Side-chain changes at the interface of a minibinder and shikimate kinase

The target is shikimate kinase from Flavobacteriaceae, with the sequence: MKKIIICGYMGSGKTTIARLLALATEIPHLDLDEIIVREAQKSVQQIFEQDGEIKFRKMEHTLLKGLLDVEDEFILSVGGGTPCYANNHLFLQREDVISIYLKAGIPQIIERTTAQGTSRPLIDKLSGQELYDFIGQHLFERSYYYNHAKHTVVTDGKTPETIVNEIVSLL

The starting design is an 81-residue minibinder: MSLEEEVKAFMDKLSPEQRKKFERALKDLFSEDEFNPVDAFDAESVEQYGFAIGLPSDLLAEFYKLMMKLRDAKREEKRQQ

Predicted complex (target, then binder):
């Protein structure tokens, strides 16, 4: 039984692509942050406020491992931080996992974040070179973890349909 | 100015309730727990803690710079072990 994990930085379109892939393959889509929220009966922000980051990261790791340890097929979209914590990037290399890093270039991330708004207070006041440098640094630090995915699919200049077809060819 | 002096200076800008929550962020960062976030602690962590503490945007930027310095110091300490 194969499990498909979609990961990537904010603005890479991973949830949208995961939903479209689920439609194309008839494999059910799961979102890890939604599962965490449902299990905790709290928002992510409430977990940080009431329990702290360590408890959030422990829950994230435990639920991710639990999902992967069952025999079901699914497409799992994960948070941008998920691979970076608790050695979760090693799950991307599991024999029974097809892991996909949706790689968006910095200009595409900026375009999507600017057009849709972000509610990310550290970057809301930034523009131009400051915004580029901030995203670039953050993405650079996270890229080590994302590059543990078995496959990289570049999203720049591609329609969602093209991206989904590329992923289907890797299954 | 030392990191300890920077922490004190930042804490002096906080209410007592905000200080308590700031101290939790420090406790998590310097914890011996195996789920300690230090290796992956980044802007997302800062934003989540900033929300939890109730930091206005000007203090959030200062908090980010401070927490990233503390993270880097802790990472360097771990590397030397």

The site on the target includes a helical stretch from Q45 to H61, loops bearing Y85, A86 and R120 to L122, and a helical face carrying F134, H138, E141 and R142. It mixes exposed hydrophobic side chains with charges of both signs. The binder meets it with helices 2, 3 and 4 and the loop between helices 2 and 3. All structures and binding effects described here come from computation rather than measurement.

Each trial is compared with the working design, the best so far, which is initially the starting sequence. Changes always refer to binder residues.

For the F41Y/Q48S variant of trial 1, predicted binding is far worse. Binder loop residue F41 originally grazes target E53 and Y85, while Q48 in helix 3 rests against target F48. Serine may be too short to cover that ring, but the variant has no reliable placement on the target, so the cause is uncertain.

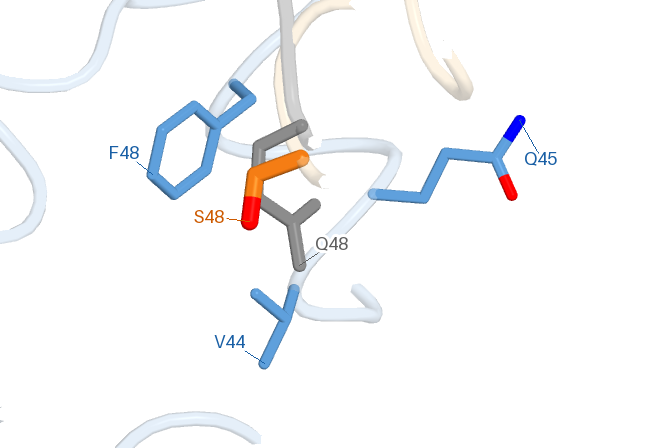
Q48S beside target V44, Q45 and F48, with the old side chain gray, the new one orange and target residues blue. Dashes in these pictures mark polar contacts in a single prediction; the text follows the consensus of the predictions, so the two can differ.

When D28A/R71H is modeled in trial 2, the complex is greatly destabilized. Binder D28 in helix 2 normally hydrogen-bonds to the backbone of target E53 and touches I54, and R71 in helix 4 forms a salt bridge with target E141. Alanine cannot make that hydrogen bond, and histidine is shorter than arginine and mostly neutral. No dependable complex emerges to show which matters.

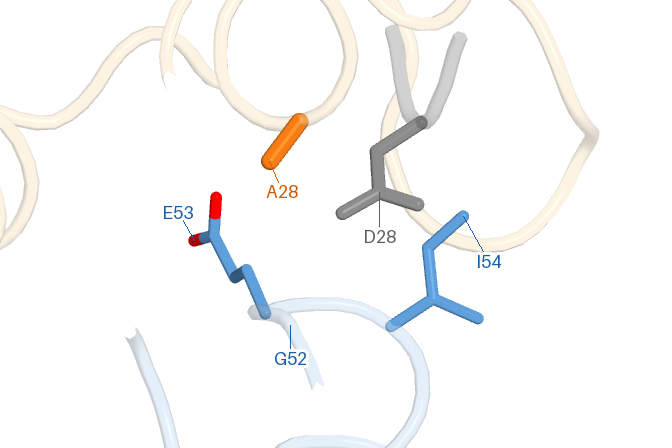
D28A with target G52, E53 and I54.

With F35P/A40M/Y64F in trial 3, predicted affinity falls sharply. In the binder loop, proline gives up the contacts of F35 with target K58, H61 and A86. M40 reaches target Y85 and E141 but lacks alanine's contact with C84 and its backbone hydrogen bond to Y85. Binder F64 in helix 4 still meets target L122 and F134, making the loop changes the likelier cause.

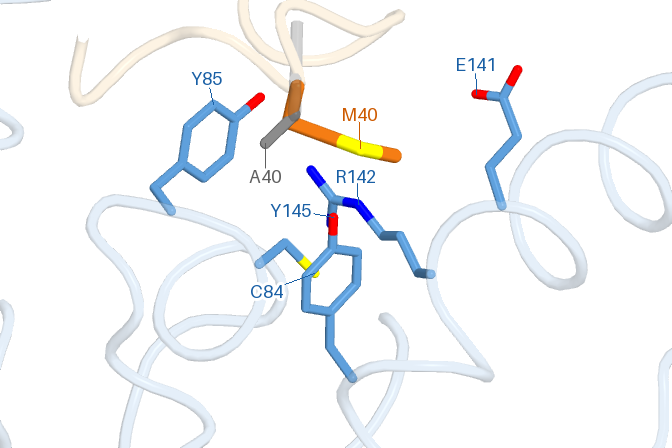
A40M with target C84, Y85, E141, R142 and Y145.

Predicted binding after Y49H/F51N, in trial 4, is improved. Both positions lie in helix 3. Like the tyrosine, binder H49 rests against target F48 and E53, but it hydrogen-bonds to the side chain of E53 instead of the backbone. Binder N51 only grazes target Q45, against which phenylalanine lay, and P121. Smaller polar residues may suit this partly polar surface, although their separate contributions are unknown. Elsewhere, binder A52 gains contact with target F48, while S45 loses its hydrogen bond to target E53. The variant becomes the working design.

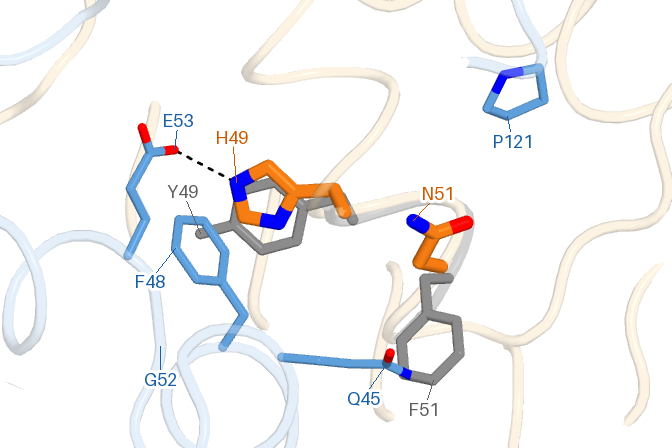
Y49H/F51N with target Q45, F48, G52, E53 and P121.

If the binder acquires D28F/F35A/E47S, as in trial 5, the complex is expected to be far less stable. The changes remove the carboxylate of binder D28, which bonds to the target backbone at E53 and I54, the ring of F35, and the charge of E47 in helix 3, which pairs with target R120. Any of these could explain why the model finds no convincing arrangement.

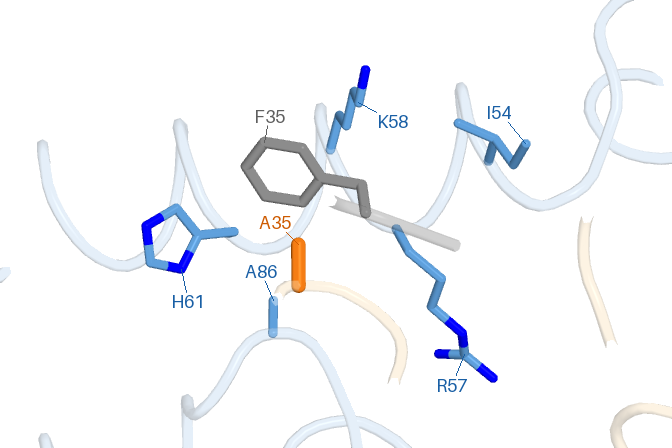
F35A with target I54, R57, K58, H61 and A86.

The computed verdict on D33L/E47S in trial 6 is greatly reduced binding. In the working design, binder loop residue D33 touches target I54 and pairs with K58, while E47 lies along target R120 to L122. Removing acids that face basic residues plausibly weakens the attraction, though the variant cannot be placed well enough to tell.

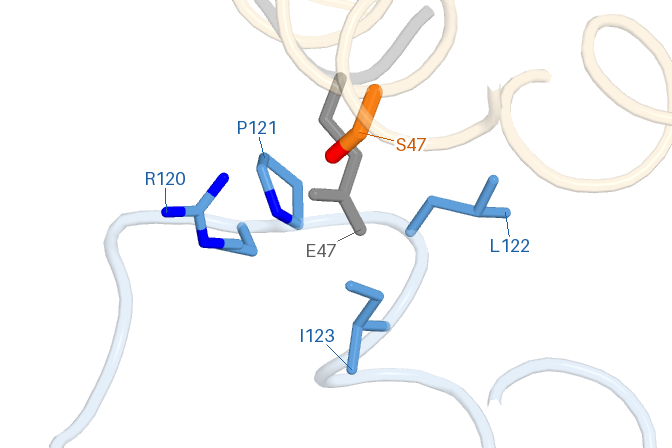
E47S with target R120, P121, L122 and I123.

For the R24L/A40G/L60Y variant of trial 7, the modeled interface binds better. In helix 2, binder R24 donated a hydrogen bond to the backbone of target E49; leucine instead settles against G52, where the absence of a side chain leaves room for close approach. Binder G40 loses contact with target C84 but keeps the backbone hydrogen bond to Y85, and neighboring D39 gains one to target Y145, perhaps because glycine frees the loop. Binder Y60 in helix 4 covers target P121 and L122, as leucine did, while E47 loses its hold on L122. The gain belongs to the changes as a set, and all three join the working design.

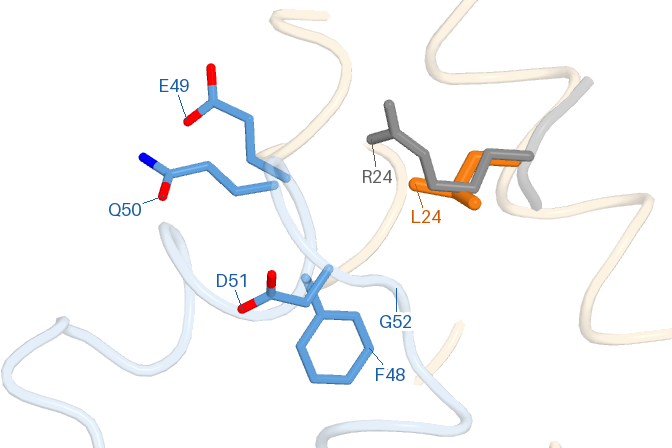
R24L with target F48, E49, Q50, D51 and G52.

Modeling N36L/E47W/A52F in trial 8 strongly destabilizes the complex. Binder loop position 36, formerly just brushing target I54, now lies against E53, I54 and Y85. Binder W47 reaches target I123, F134 and H138 but cannot form the salt bridge with R120, and F52 in helix 3 loses alanine's contacts with target F48 and E49. The binder shifts, suggesting that the added bulk does not fit the original arrangement.

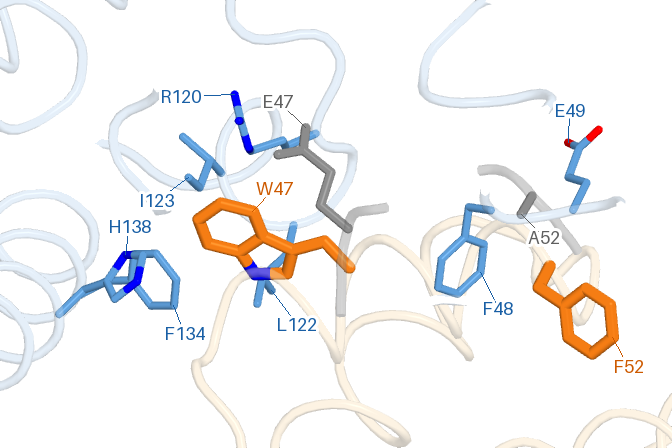
E47W/A52F with target F48, E49, R120, L122, I123, F134 and H138.

Putting S45W/N51P/D58Y into the binder in trial 9 lowers predicted affinity steeply, leaving no trustworthy model of the complex. Binder S45 hydrogen-bonds to target Y85 and the backbone of N51 to target Q45, whereas D58 in helix 4 only skims target K125. Tryptophan may crowd the serine's place, and proline may distort helix 3.

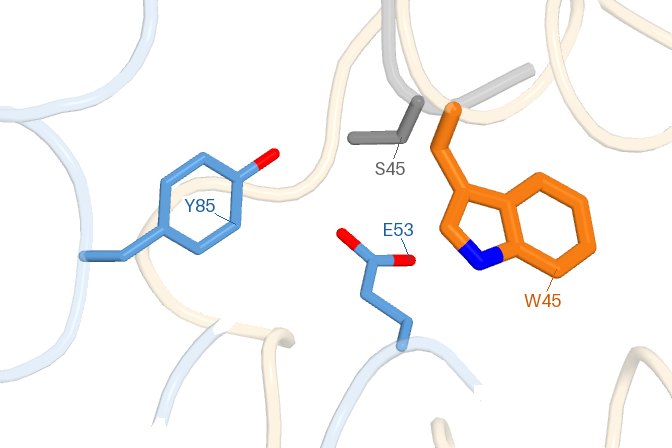
S45W with target E53 and Y85.

Expected binding after D33L/A43M, in trial 10, is much reduced. Binder D33 touches target I54, and A43 in helix 3 sits against target F134 and H138. Methionine may need more room than alanine's position allows, but the variant has no well-defined bound position, and the lost loop charge could also be responsible.

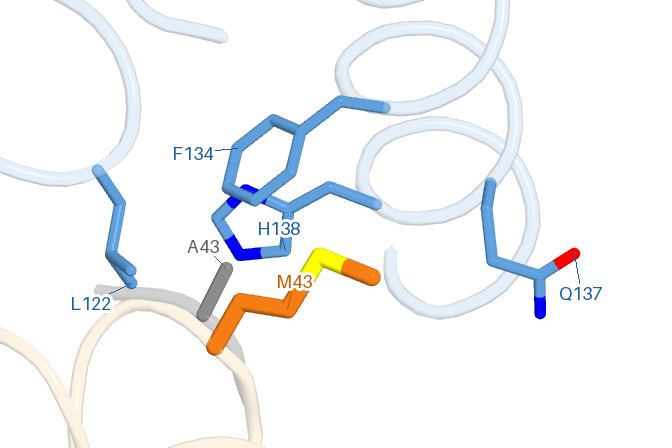
A43M with target L122, F134, Q137 and H138.

Given F35L/Q48Y/A52R in trial 11, the complex is predicted to be much less stable. Binder L35 keeps target K58 and A86 and adds a backbone hydrogen bond to A86, but loses H61. Binder Y48 still meets target F48, while R52 trades alanine's close fit against target F48 and E49 for a hydrogen bond to the E49 backbone. In helix 2, binder K21 loses its salt bridge with target E49, and L24 leaves target G52. The new hydrogen bonds apparently do not compensate.

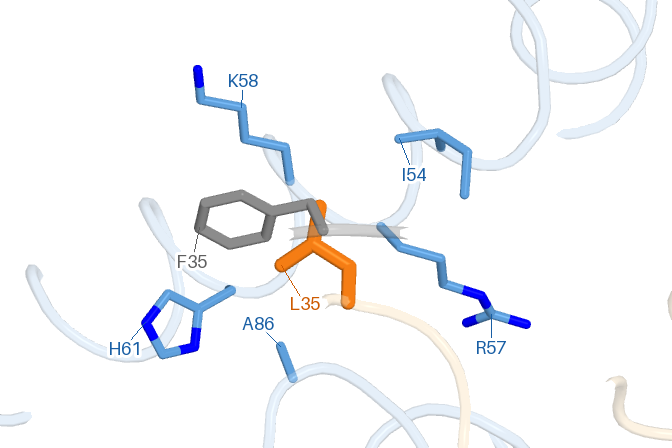
F35L with target I54, R57, K58, H61 and A86.

The prediction for A43L/A52V/R71L in trial 12 is far weaker binding, with no credible placement. Branched side chains replace binder A43, against target F134 and H138, and A52, against target F48 and E49, and may overfill both spaces. Leucine also cannot reproduce the salt bridge that binder R71 makes with target E141 in the working design.

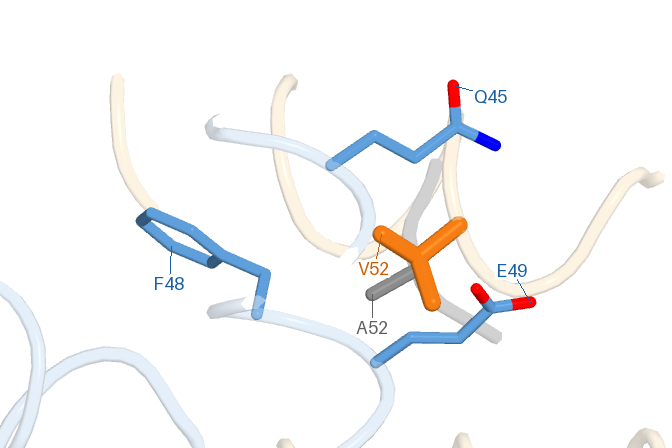
A52V with target Q45, F48 and E49.

The K21D/Y64N variant of trial 13 is computed to bind far worse. Aspartate puts a like charge where binder K21 pairs with target E49, and asparagine removes the ring that binder Y64 lays against target L122 and F134. Repulsion and lost hydrophobic cover are both plausible, but the modeled complex is too uncertain to confirm either.

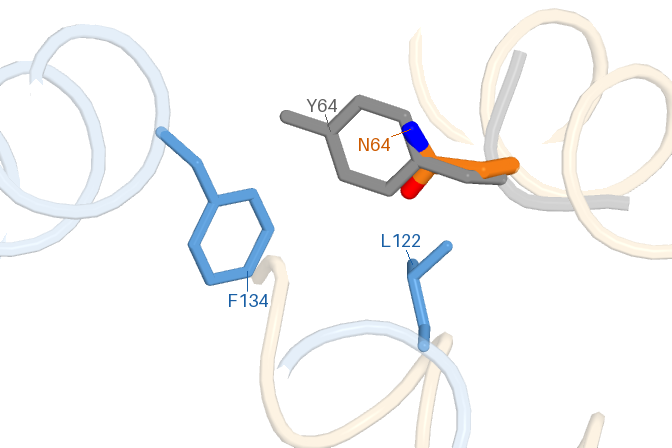
Y64N with target L122 and F134.

When D33F/E47Y/Y60I is modeled in trial 14, the complex loses much of its stability. Binder F33 leaves target I54 and only brushes R57, K58 and Y85. Binder Y47 exchanges the R120 salt bridge for contacts with target L122, I123 and F134, and I60 keeps target L122 but not P121. As with tryptophan at position 47, the binder shifts, which suggests that hydrophobic contact here is a poor substitute for the charge pair.

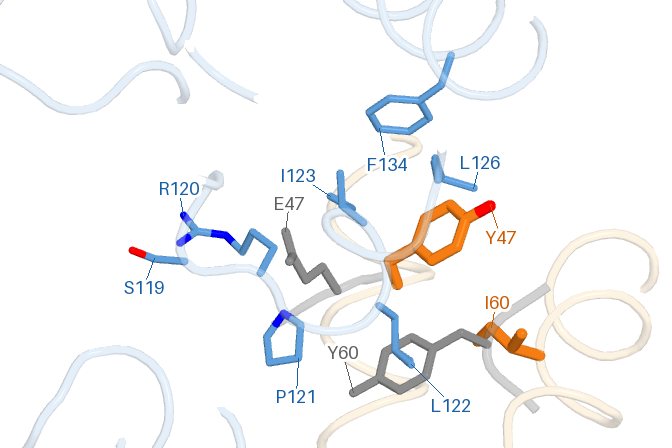
E47Y/Y60I with target S119, R120, P121, L122, I123, L126 and F134.

With N51D/A52L in trial 15, predicted affinity falls. Binder D51 lacks the backbone hydrogen bond that N51 makes to target Q45 in the working design, while L52 keeps target F48 and E49 and adds Q45. Meanwhile, binder K21 and L24 part from target E49 and G52. The larger leucine may displace helix 2 from this spot, or the new acid may be unwelcome near target E49.

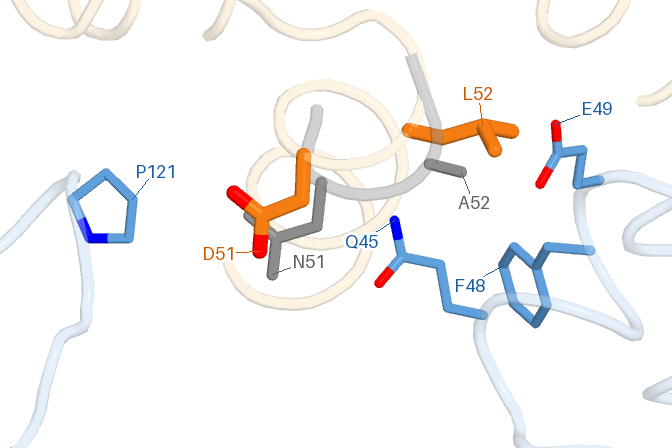
N51D/A52L with target Q45, F48, E49 and P121.

Computed binding after L24Q/F35D/A43I, in trial 16, is greatly reduced. Binder Q24 loses leucine's contact with target G52, and D35 replaces the ring's contacts with just a backbone hydrogen bond to target A86. Binder I43 adds target L122 to F134 and H138, so a larger residue can be accommodated here, though seemingly without offsetting the hydrophobic contacts lost elsewhere.

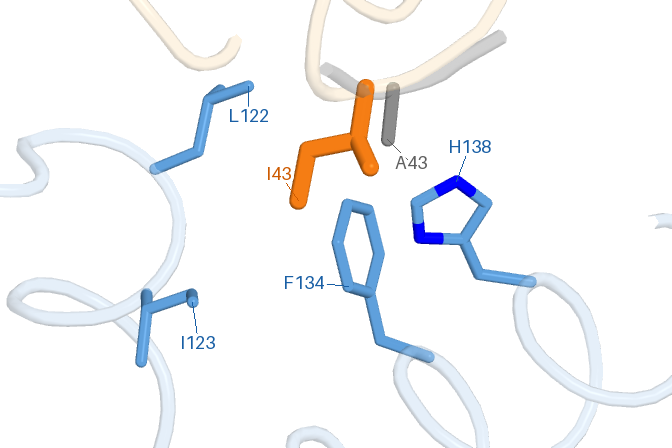
A43I with target L122, I123, F134 and H138.

Assuming the binder acquires L24Q/F35N/Q48I, as in trial 17, the complex is expected to be far less stable. Binder Q24 again finds no lasting partner, and N35 merely skims target K58. Binder I48 retains target F48 and adds E53, but K21 loses target E49 and D28 its bond to the target E53 backbone. Polar replacements at 24 and 35 may loosen this side of the interface.

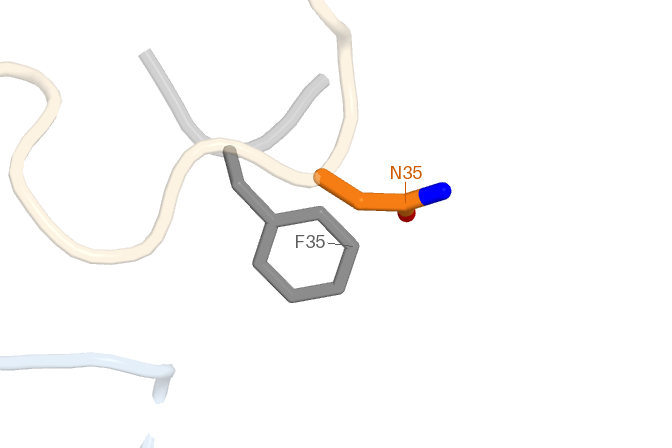
F35N, with the old binder laid onto the new pose and no target residue near enough to be drawn.

The modeled verdict on F35I/H49Y in trial 18 is much weaker binding. Binder I35 keeps target K58 and A86 but, like leucine, misses H61. Binder Y49 returns to bonding with the backbone of target E53, undoing part of trial 4. Both may contribute, and the result fits a preference for an aromatic ring at 35 and histidine at 49.

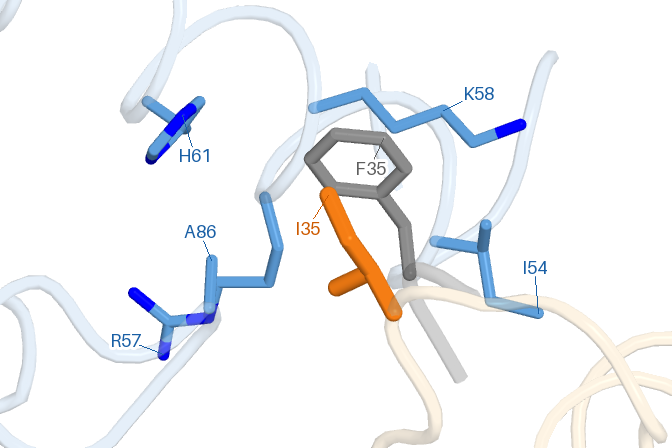
F35I with target I54, R57, K58, H61 and A86.

The best design overall carries R24L/A40G/Y49H/F51N/L60Y from trials 4 and 7. It has a confidently modeled interface and is predicted to bind far better than the starting design: MSLEEEVKAFMDKLSPEQRKKFELALKDLFSEDEFNPVDGFDAESVEQHGNAIGLPSDLYAEFYKLMMKLRDAKREEKRQQ

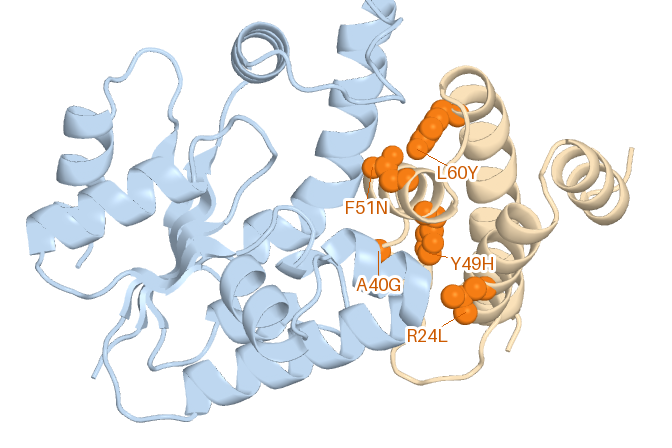
The final complex, with the target pale blue, the binder pale orange and side chains that differ from the start as orange spheres.

Because no change is tested alone, the preferences at individual positions are inferences. The predictions favor a binder with phenylalanine at 35 spanning target K58, H61 and A86, leucine at 24 against target G52, and tyrosines at 60 and 64 covering the target patch of P121, L122 and F134. Around these contacts they favor complementary charges: binder K21 opposite target E49, E47 opposite R120, D42 and E44 opposite R142, and R71 opposite E141. The favored design also keeps binder D28 bonded to the target backbone at E53 and I54, D33 beside target I54, Q48 against target F48, H49 bonded to target E53, and N51 at target Q45.

Small side chains appear to suit binder positions 40 and 45, which hydrogen-bond to target Y85, and positions 43 and 52, where alanine fits against target F134 and F48, respectively. On these predictions, a designer should avoid enlarging those residues, replacing the ring at 35, or trading the acids at 28, 33 and 47 for neutral side chains, even when the replacement offers new contacts of its own.